Side-chain requirements of a minibinder against a Cellulosilyticum DUF3783 protein

A binder that covers a mixed protein surface has to bury nonpolar groups while compensating the polar groups it takes out of water. The site studied here, on a DUF3783 domain-containing protein from Cellulosilyticum, posed this problem with an exposed strand edge flanked by aliphatic, aromatic and charged side chains. All structures and binding outcomes described here were computed rather than measured.

The target sequence was: MSFEKMKTVSDQEVIHERSCMMLYYFTQAELKQIQMVARMAGVGDQIILGMEHGECTLQAILDNQLTSSTDACLKQKAIIFNNISSTRISAFIEGLKKFRMNRPLIAVVTETSIKWTLKELLLHLNEEHHAVKNNQFNEH

The starting minibinder, of 63 residues, was: MSPTEQMVRLFREDPERAVRIVFRVGGGLVLSDFAIDILQELSPEEQDRFLRLLREEARRAAQ

Predicted starting complex, target first:
């Protein structure tokens, strides 16, 4: 019963109805493997993103309103889930482990983040990653 | 001990403090990468409590 309670606890509101995952900054070889694992976990709607999409909000991406920017975005592999059950997210993570694939940074779209640009979200994830990697916890 | 293991331990000892740390480290992201790692190690009862506290932190931060 991994993440199913998350949807219930998060007010049972569907922030955006599109059940999908966003795949950011993967090579073609990586995409083939990730998309296979995603399909095995029951996630068939996949959005491929590159550095040119950094100025799109998550809302716009989910609405299929991609625009390209000349400004480069972060070179950081990430997967962002929207409206996907915790069971399926857990199955996907376990699938990556089973096939000995590197785990990218992962996030779920929330009421807060849906208003952010992709670049904004990636910067927050990258800052979190570095803080965690360096054991930099404010209260300990 | 990994950061995830450390935070799971802290959560079991002092859940409010653990959640405040996770929320701050995530820069206000409710379901960030670190939070997802931690949730994978928790029991269903612990997951419910963790998520409730995390949402409370988000509400408090919005004031």
């Amino acid at each position: 019963m991994s993440f199913e309670k998350m949807k219930t606890v998060s007010d049972q509101e569907v922030i955006h109805e599109r059940s999908c995952m966003m795949l950011y900054y993967f090579t073609q070889a990586e995409l083939k493997q990730i998309q296979m694992v995603a399909r095995m976990a029951g996630v068939g709607d996949q959005i491929i993103l590159g550095m040119e999409h950094g100025e799109c909000t998550l809302q716009a991406i989910l609405d299929n309103q991609l625009t390209s920017s000349t400004d480069a975005c972060l070179k950081q592999k990430a997967i962002i889930f929207n409206n996907i059950s915790s069971t399926r997210i857990s199955a996907f993570i376990e699938g990556l482990k089973k096939f000995r694939m590197n785990r990218p940074l992962i996030a779920v779209v929330t009421e807060t983040s849906i208003k952010w640009t992709l670049k904004e979200l990636l910067l927050h994830l990258n800052e979190e990653h570095h803080a965690v990697k360096n054991n930099q916890f404010n209260e300990h | 001990m990994s950061p995830t293991e450390q935070m799971v331990r802290l959560f079991r000892e002092d859940p409010e403090r653990a959640v405040r740390i996770v929320f701050r480290v995530g820069g206000g992201l409710v379901l960030s990468d670190f939070a997802i790692d931690i949730l994978q190690e928790l029991s269903p009862e612990e997951q419910d409590r963790f998520l409730r506290l995390l949402r409370e932190e988000a509400r408090r931060a919005a004031q």

In the starting model, binder L31 and D33, in a loop and at the start of helix 3, formed backbone hydrogen bonds with target V108 and I106. Binder helices 1 and 2 lay against target V132, F137 and E139, and helix 4 met the target's N-terminal segment. Each design was made from, and compared with, the best one so far, termed the parent.

On a first look, G to N at position 26, L to K at 29 and L to I at 31 seemed to hurt predicted binding greatly. In the parent, binder G26 in helix 2 had grazed the target, while loop residues L29 and L31 had rested on target W116, L121, H124 and L125 and on M6 and V108, respectively. The design could not be placed reliably. A charge in the nonpolar patch, or branching beside the paired backbone, may have been responsible.

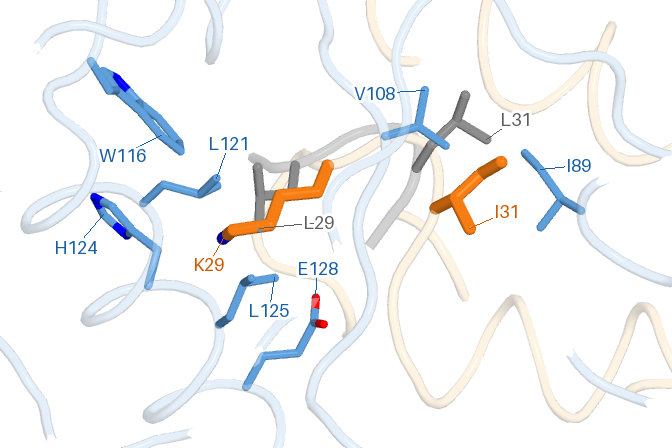
L to K at 29 and L to I at 31 near target V108, W116 and L125, with old side chains gray, new ones orange and target residues blue. Dashes in these pictures mark polar contacts in a single prediction; the text counts only contacts that most of the models share.

With L to F at position 29 and D to S at 33, the modelled complex seemed far more loosely bound. Binder D33 had formed a salt bridge with target R103 and hydrogen bonds with I106 and E128. No dependable structure emerged, so changes there could not be separated from the added bulk in the loop.

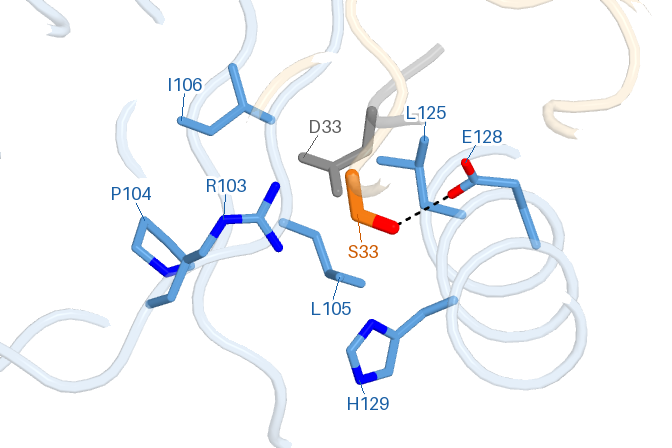
D to S at 33 near target R103, I106 and E128.

The main consequence of L to A at position 31 and F to Q at 34 was a much weaker predicted interaction. Binder F34, in helix 3, had lain against target E128, V132 and F137. Both substitutions removed nonpolar surface, a plausible cause, although the new binding geometry was uncertain.

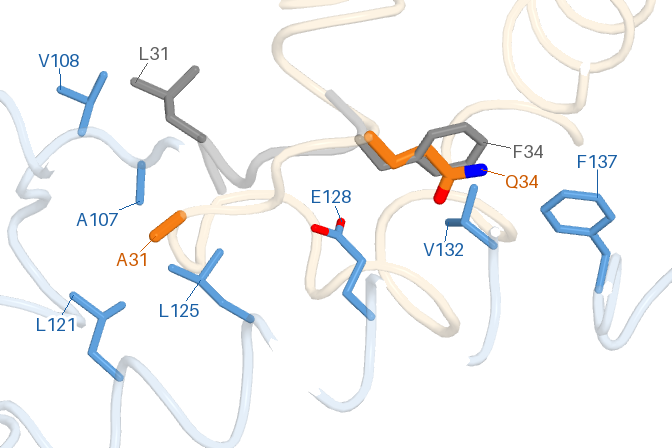
L to A at 31 and F to Q at 34, overlaid on the parent's pose near target V108, V132 and F137.

Upon substitution of S to N at position 32 and D to Y at 37, the complex was predicted to form far less readily. The binder's loop serine had hydrogen-bonded to target E128, and its helix 3 aspartate had paired with target R103. Tyrosine could not supply that charge, but no reliable pose was available to test this explanation.

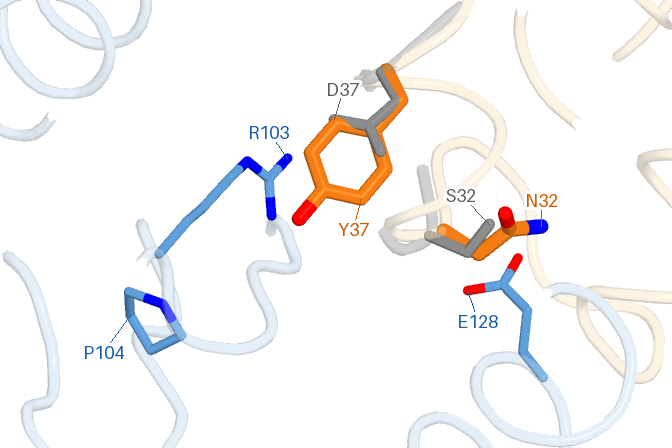
S to N at 32 and D to Y at 37, overlaid on the parent's pose near target R103 and E128.

Helix 3 was modified through D to T at position 33, F to L at 34 and I to L at 36, and predicted affinity fell. Binder T33 bonded to target E128 but lacked the aspartate's links to R103 and I106. L34 still reached target V132 and F137, while L36 kept I106 and exchanged F3 and A107 for I93. The binder shifted and lost its backbone bond to target V108, suggesting that the combination disturbed the strand pairing.

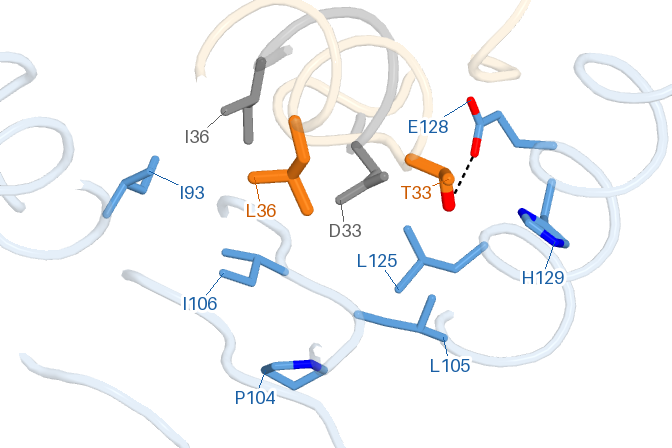
D to T at 33 and I to L at 36 near target I93, I106 and E128.

On assessment, I to K at position 21 and R to W at 55 seemed to hurt predicted binding. In helix 2, I21 had covered target F137 and E139, whereas lysine only brushed E139. In helix 4, tryptophan replaced the arginine's contact with target V9 by contacts with D11, Q12 and V108. The binder moved and its R20 lost a salt bridge to target E139, so the new packing apparently did not repay the losses.

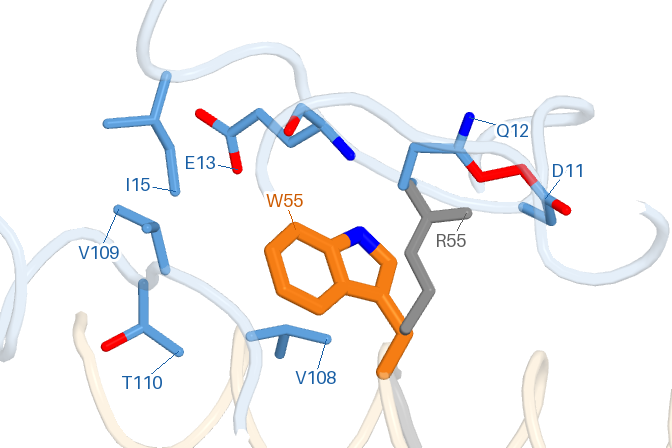
R to W at 55 near target D11, Q12 and V108, with the parent overlaid on the new pose.

With V to L at position 25, the modelled complex seemed more tightly bound. Valine in helix 2 had touched target E128, whereas the longer leucine reached F137, probably a better partner for a hydrocarbon side chain. Elsewhere, binder Q40 gained contact with target S90, and R55 left target V9. This design became the parent.

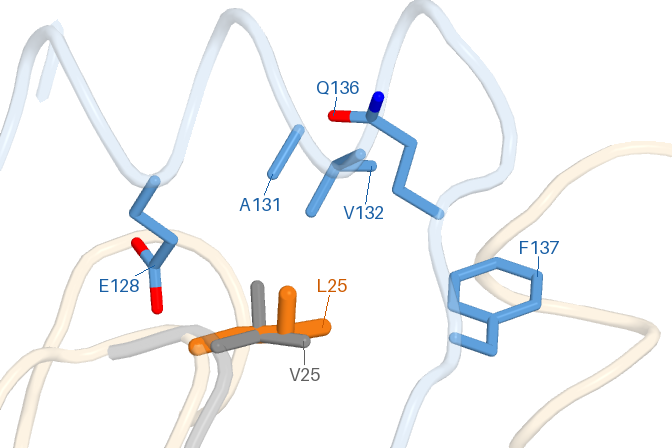
V to L at 25 near target E128, V132 and F137.

The effect of R to V at position 24 and F to A at 34 was to weaken the predicted interaction greatly. Position 24, in helix 2, made no persistent contact before or after. Alanine lost the phenylalanine's hold on target E128, V132 and F137, and the binder adopted a different pose. Loss of the ring was the likelier cause, though it was not isolated.

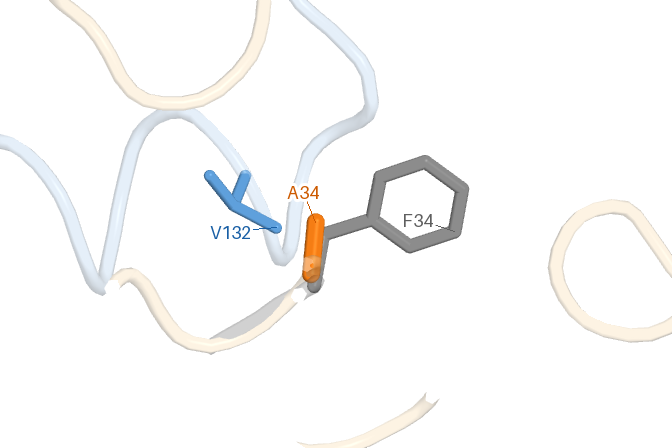
F to A at 34 near target V132, with the parent overlaid on the new pose.

Upon substitution of A to T at position 35, Q to T at 47 and L to W at 51, the complex was expected to form much less readily. Binder A35 in helix 3 had only skimmed target E128. In helix 4, Q47 had grazed target K7 and L51 had rested on V9. These modest contacts did not explain the result, and no trustworthy pose was obtained.

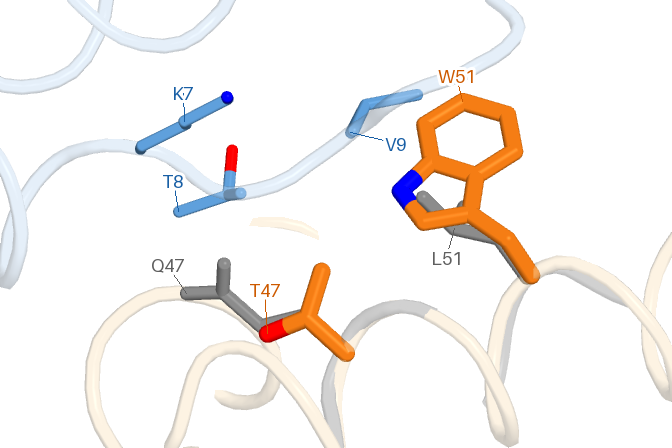
L to W at 51 and Q to T at 47, overlaid on the parent's pose near target K7, T8 and V9.

The binder was modified through Q to M at position 40, and its predicted affinity held about steady. Glutamine in helix 3 had hydrogen-bonded to target S90 and touched I93, while methionine lay against F3, I93 and E94. Added packing seemingly balanced the lost bond, and the parent was retained.

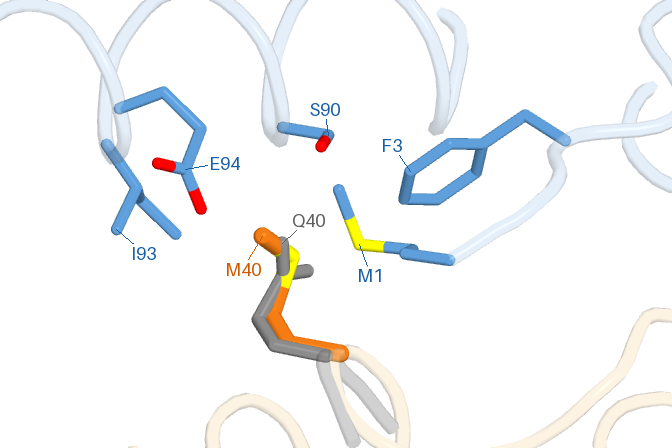
Q to M at 40 near target F3, S90, I93 and E94.

Taken together, Q to A at position 40 and R to E at 55 appeared to impair predicted binding. Alanine no longer reached target S90 or I93. Glutamate gave up the arginine's hydrogen bond to the backbone of target D11 and scarcely met Q12. Either the lost contacts or a negative charge beside this acidic stretch could have contributed.

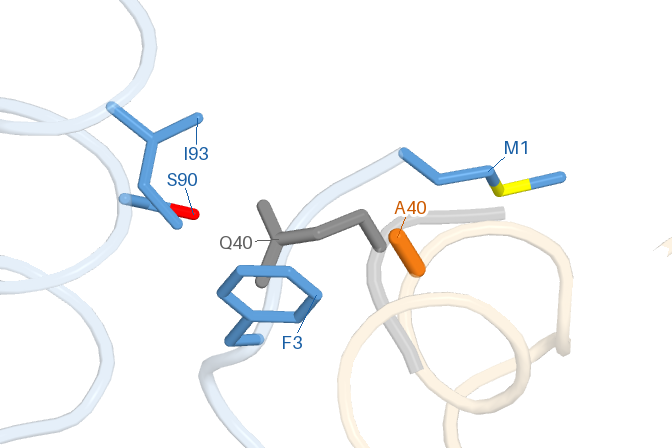
Q to A at 40 near target S90 and I93.

With F to H at position 34 and Q to M at 40, the modelled complex seemed more loosely bound. Of the phenylalanine's partners, histidine kept only target V132, while methionine met I93 and K97. The binder shifted, breaking the backbone bond from its L31 to target V108. Since methionine alone had been neutral, the smaller, more polar ring was probably responsible.

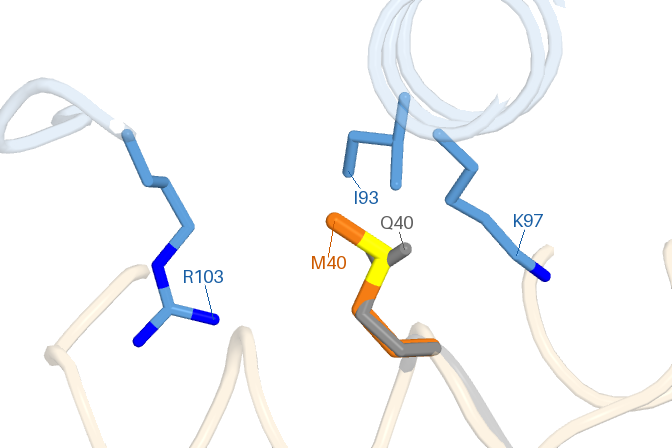
Q to M at 40 near target I93 and K97, with the parent overlaid on the new pose.

The central result for A to M at position 35 was a far weaker predicted interaction. Alanine had hardly touched target E128, and the design had no reliable pose, so the contacts offered no explanation. A larger residue may have disrupted the binder's own packing, which would also fit the earlier design containing T35.

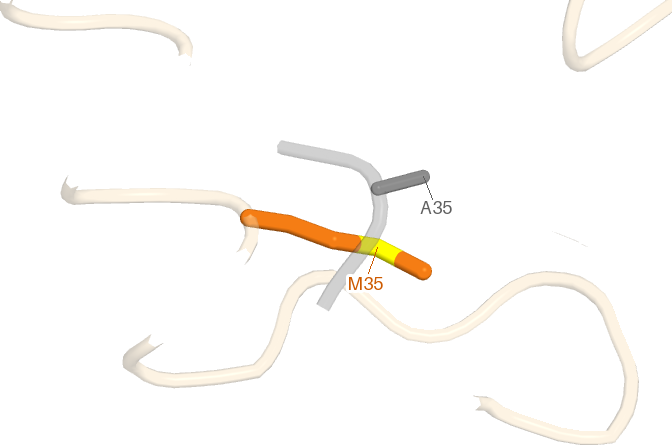
A to M at 35, with no target residue near enough to be drawn.

Upon substitution of R to N at position 55, the complex was predicted to form about as readily. Asparagine lost the bond to target D11 and only brushed V9, suggesting that this bond contributed little. The substitution was not carried forward.

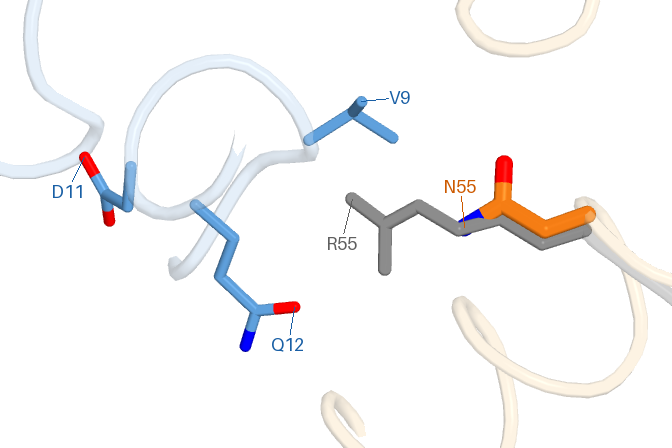
R to N at 55 near target V9, D11 and Q12.

The binder was altered through G to S at position 26 and L to S at 29, and its predicted affinity rose. S26 made only glancing contacts, much as glycine had. S29 gave up target L121 and L125 but stayed against W116, and its backbone gained a hydrogen bond to T110. A small residue may have let the loop settle differently, although neither substitution was tested alone. Both passed into the new parent.

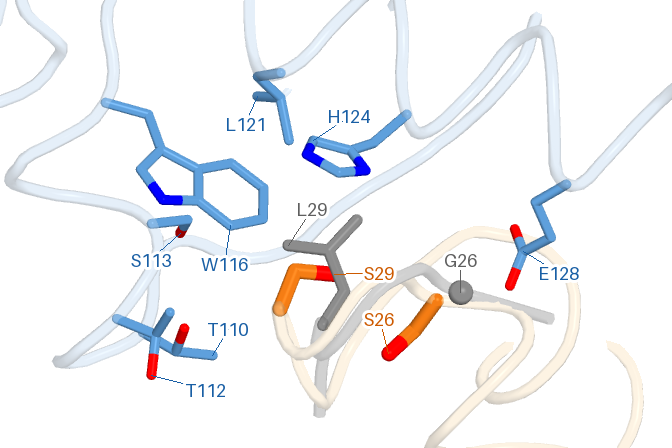
L to S at 29 and G to S at 26 near target T110, W116 and H124.

On evaluation, F to V at position 23 and D to A at 48 seemed to help predicted binding. Neither position, in helices 2 and 4 respectively, held a lasting target contact in the parent or the new design. Binder R55 gained a salt bridge to target E13, but local contacts did not explain the improvement. Both substitutions were kept.

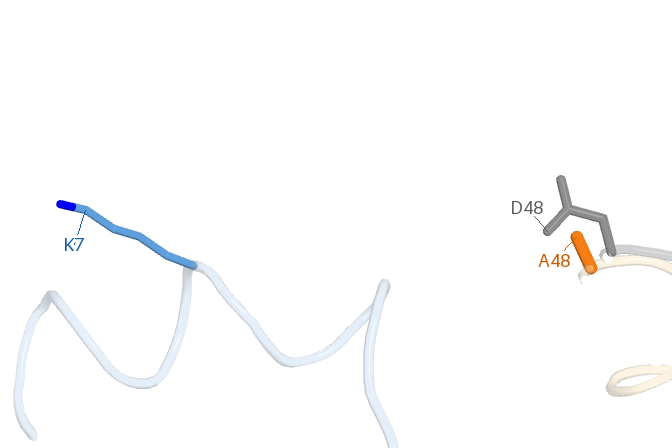
D to A at 48 near target K7.

With V to G at position 30, D to T at 33 and Q to M at 40, the modelled complex seemed more tightly bound. Loop position 30 remained without a stable contact. T33 lost the salt bridge to target R103 and the contact with L105, but preserved the hydrogen bonds to I106 and E128. M40 traded a hydrogen bond for packing across target S90, I93 and E94, and binder S32 lost its bond to target E128. Glycine may have relaxed the loop, or threonine relieved repulsion near E128, but their contributions could not be separated. All three were carried forward.

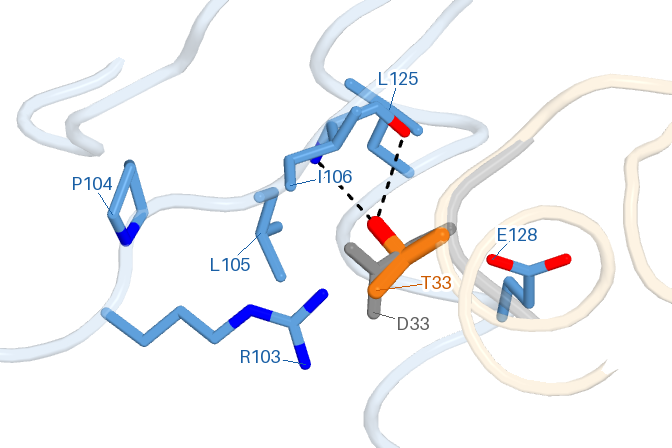
D to T at 33 near target R103, I106 and E128.

The outcome of R to K at position 17 and F to K at 34 was a greatly weakened predicted interaction. In helix 2, K17 still touched target E139 but lacked the arginine's salt bridge. K34 retained none of the phenylalanine's contacts, and the binder shifted, losing its backbone pairing with target I106 and V108. A charged side chain was probably ill suited to the V132 and F137 surface.

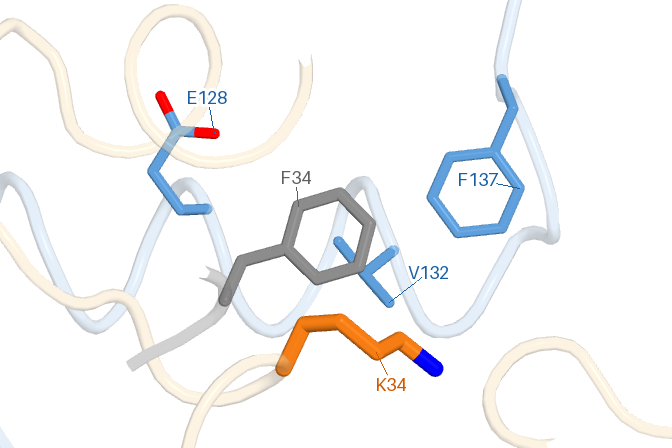
F to K at 34 near target E128, V132 and F137.

The best design overall therefore carried V23, L25, S26, S29, G30, T33, M40 and A48. It was predicted to bind far better than the starting design, and its interface was modelled with confidence.

Its sequence was: MSPTEQMVRLFREDPERAVRIVVRLSGGSGLSTFAIDILMELSPEEQARFLRLLREEARRAAQ

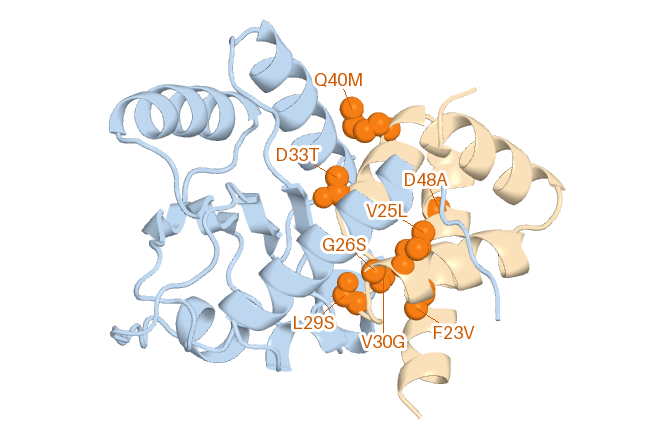
The whole final complex, with the target pale blue, the binder pale orange and side chains that differ from the start shown as orange spheres.

The predictions favored a binder whose backbone at positions 31 and 33 paired with target V108 and I106, supported by L31 and I36 packing on that strand. They also favored nonpolar cover for target V132 and F137, supplied by binder F34 and L25 alongside P3, M7 and I21. Every design that replaced F34 fared worse, though each carried other substitutions. Small residues at 26, 29 and 30 and threonine at 33 were favored in the combinations retained, while position 40 accepted glutamine or methionine, both long enough to reach target I93. Around this core, binder D37 faced target R103, and binder arginines 17, 20, 55 and 59 faced target glutamates, although R55 was replaceable by asparagine in an earlier parent. The predictions argued against enlarging A35, placing small or polar residues at 34 and, less certainly, introducing lysine at 21 or 29 or replacing L31.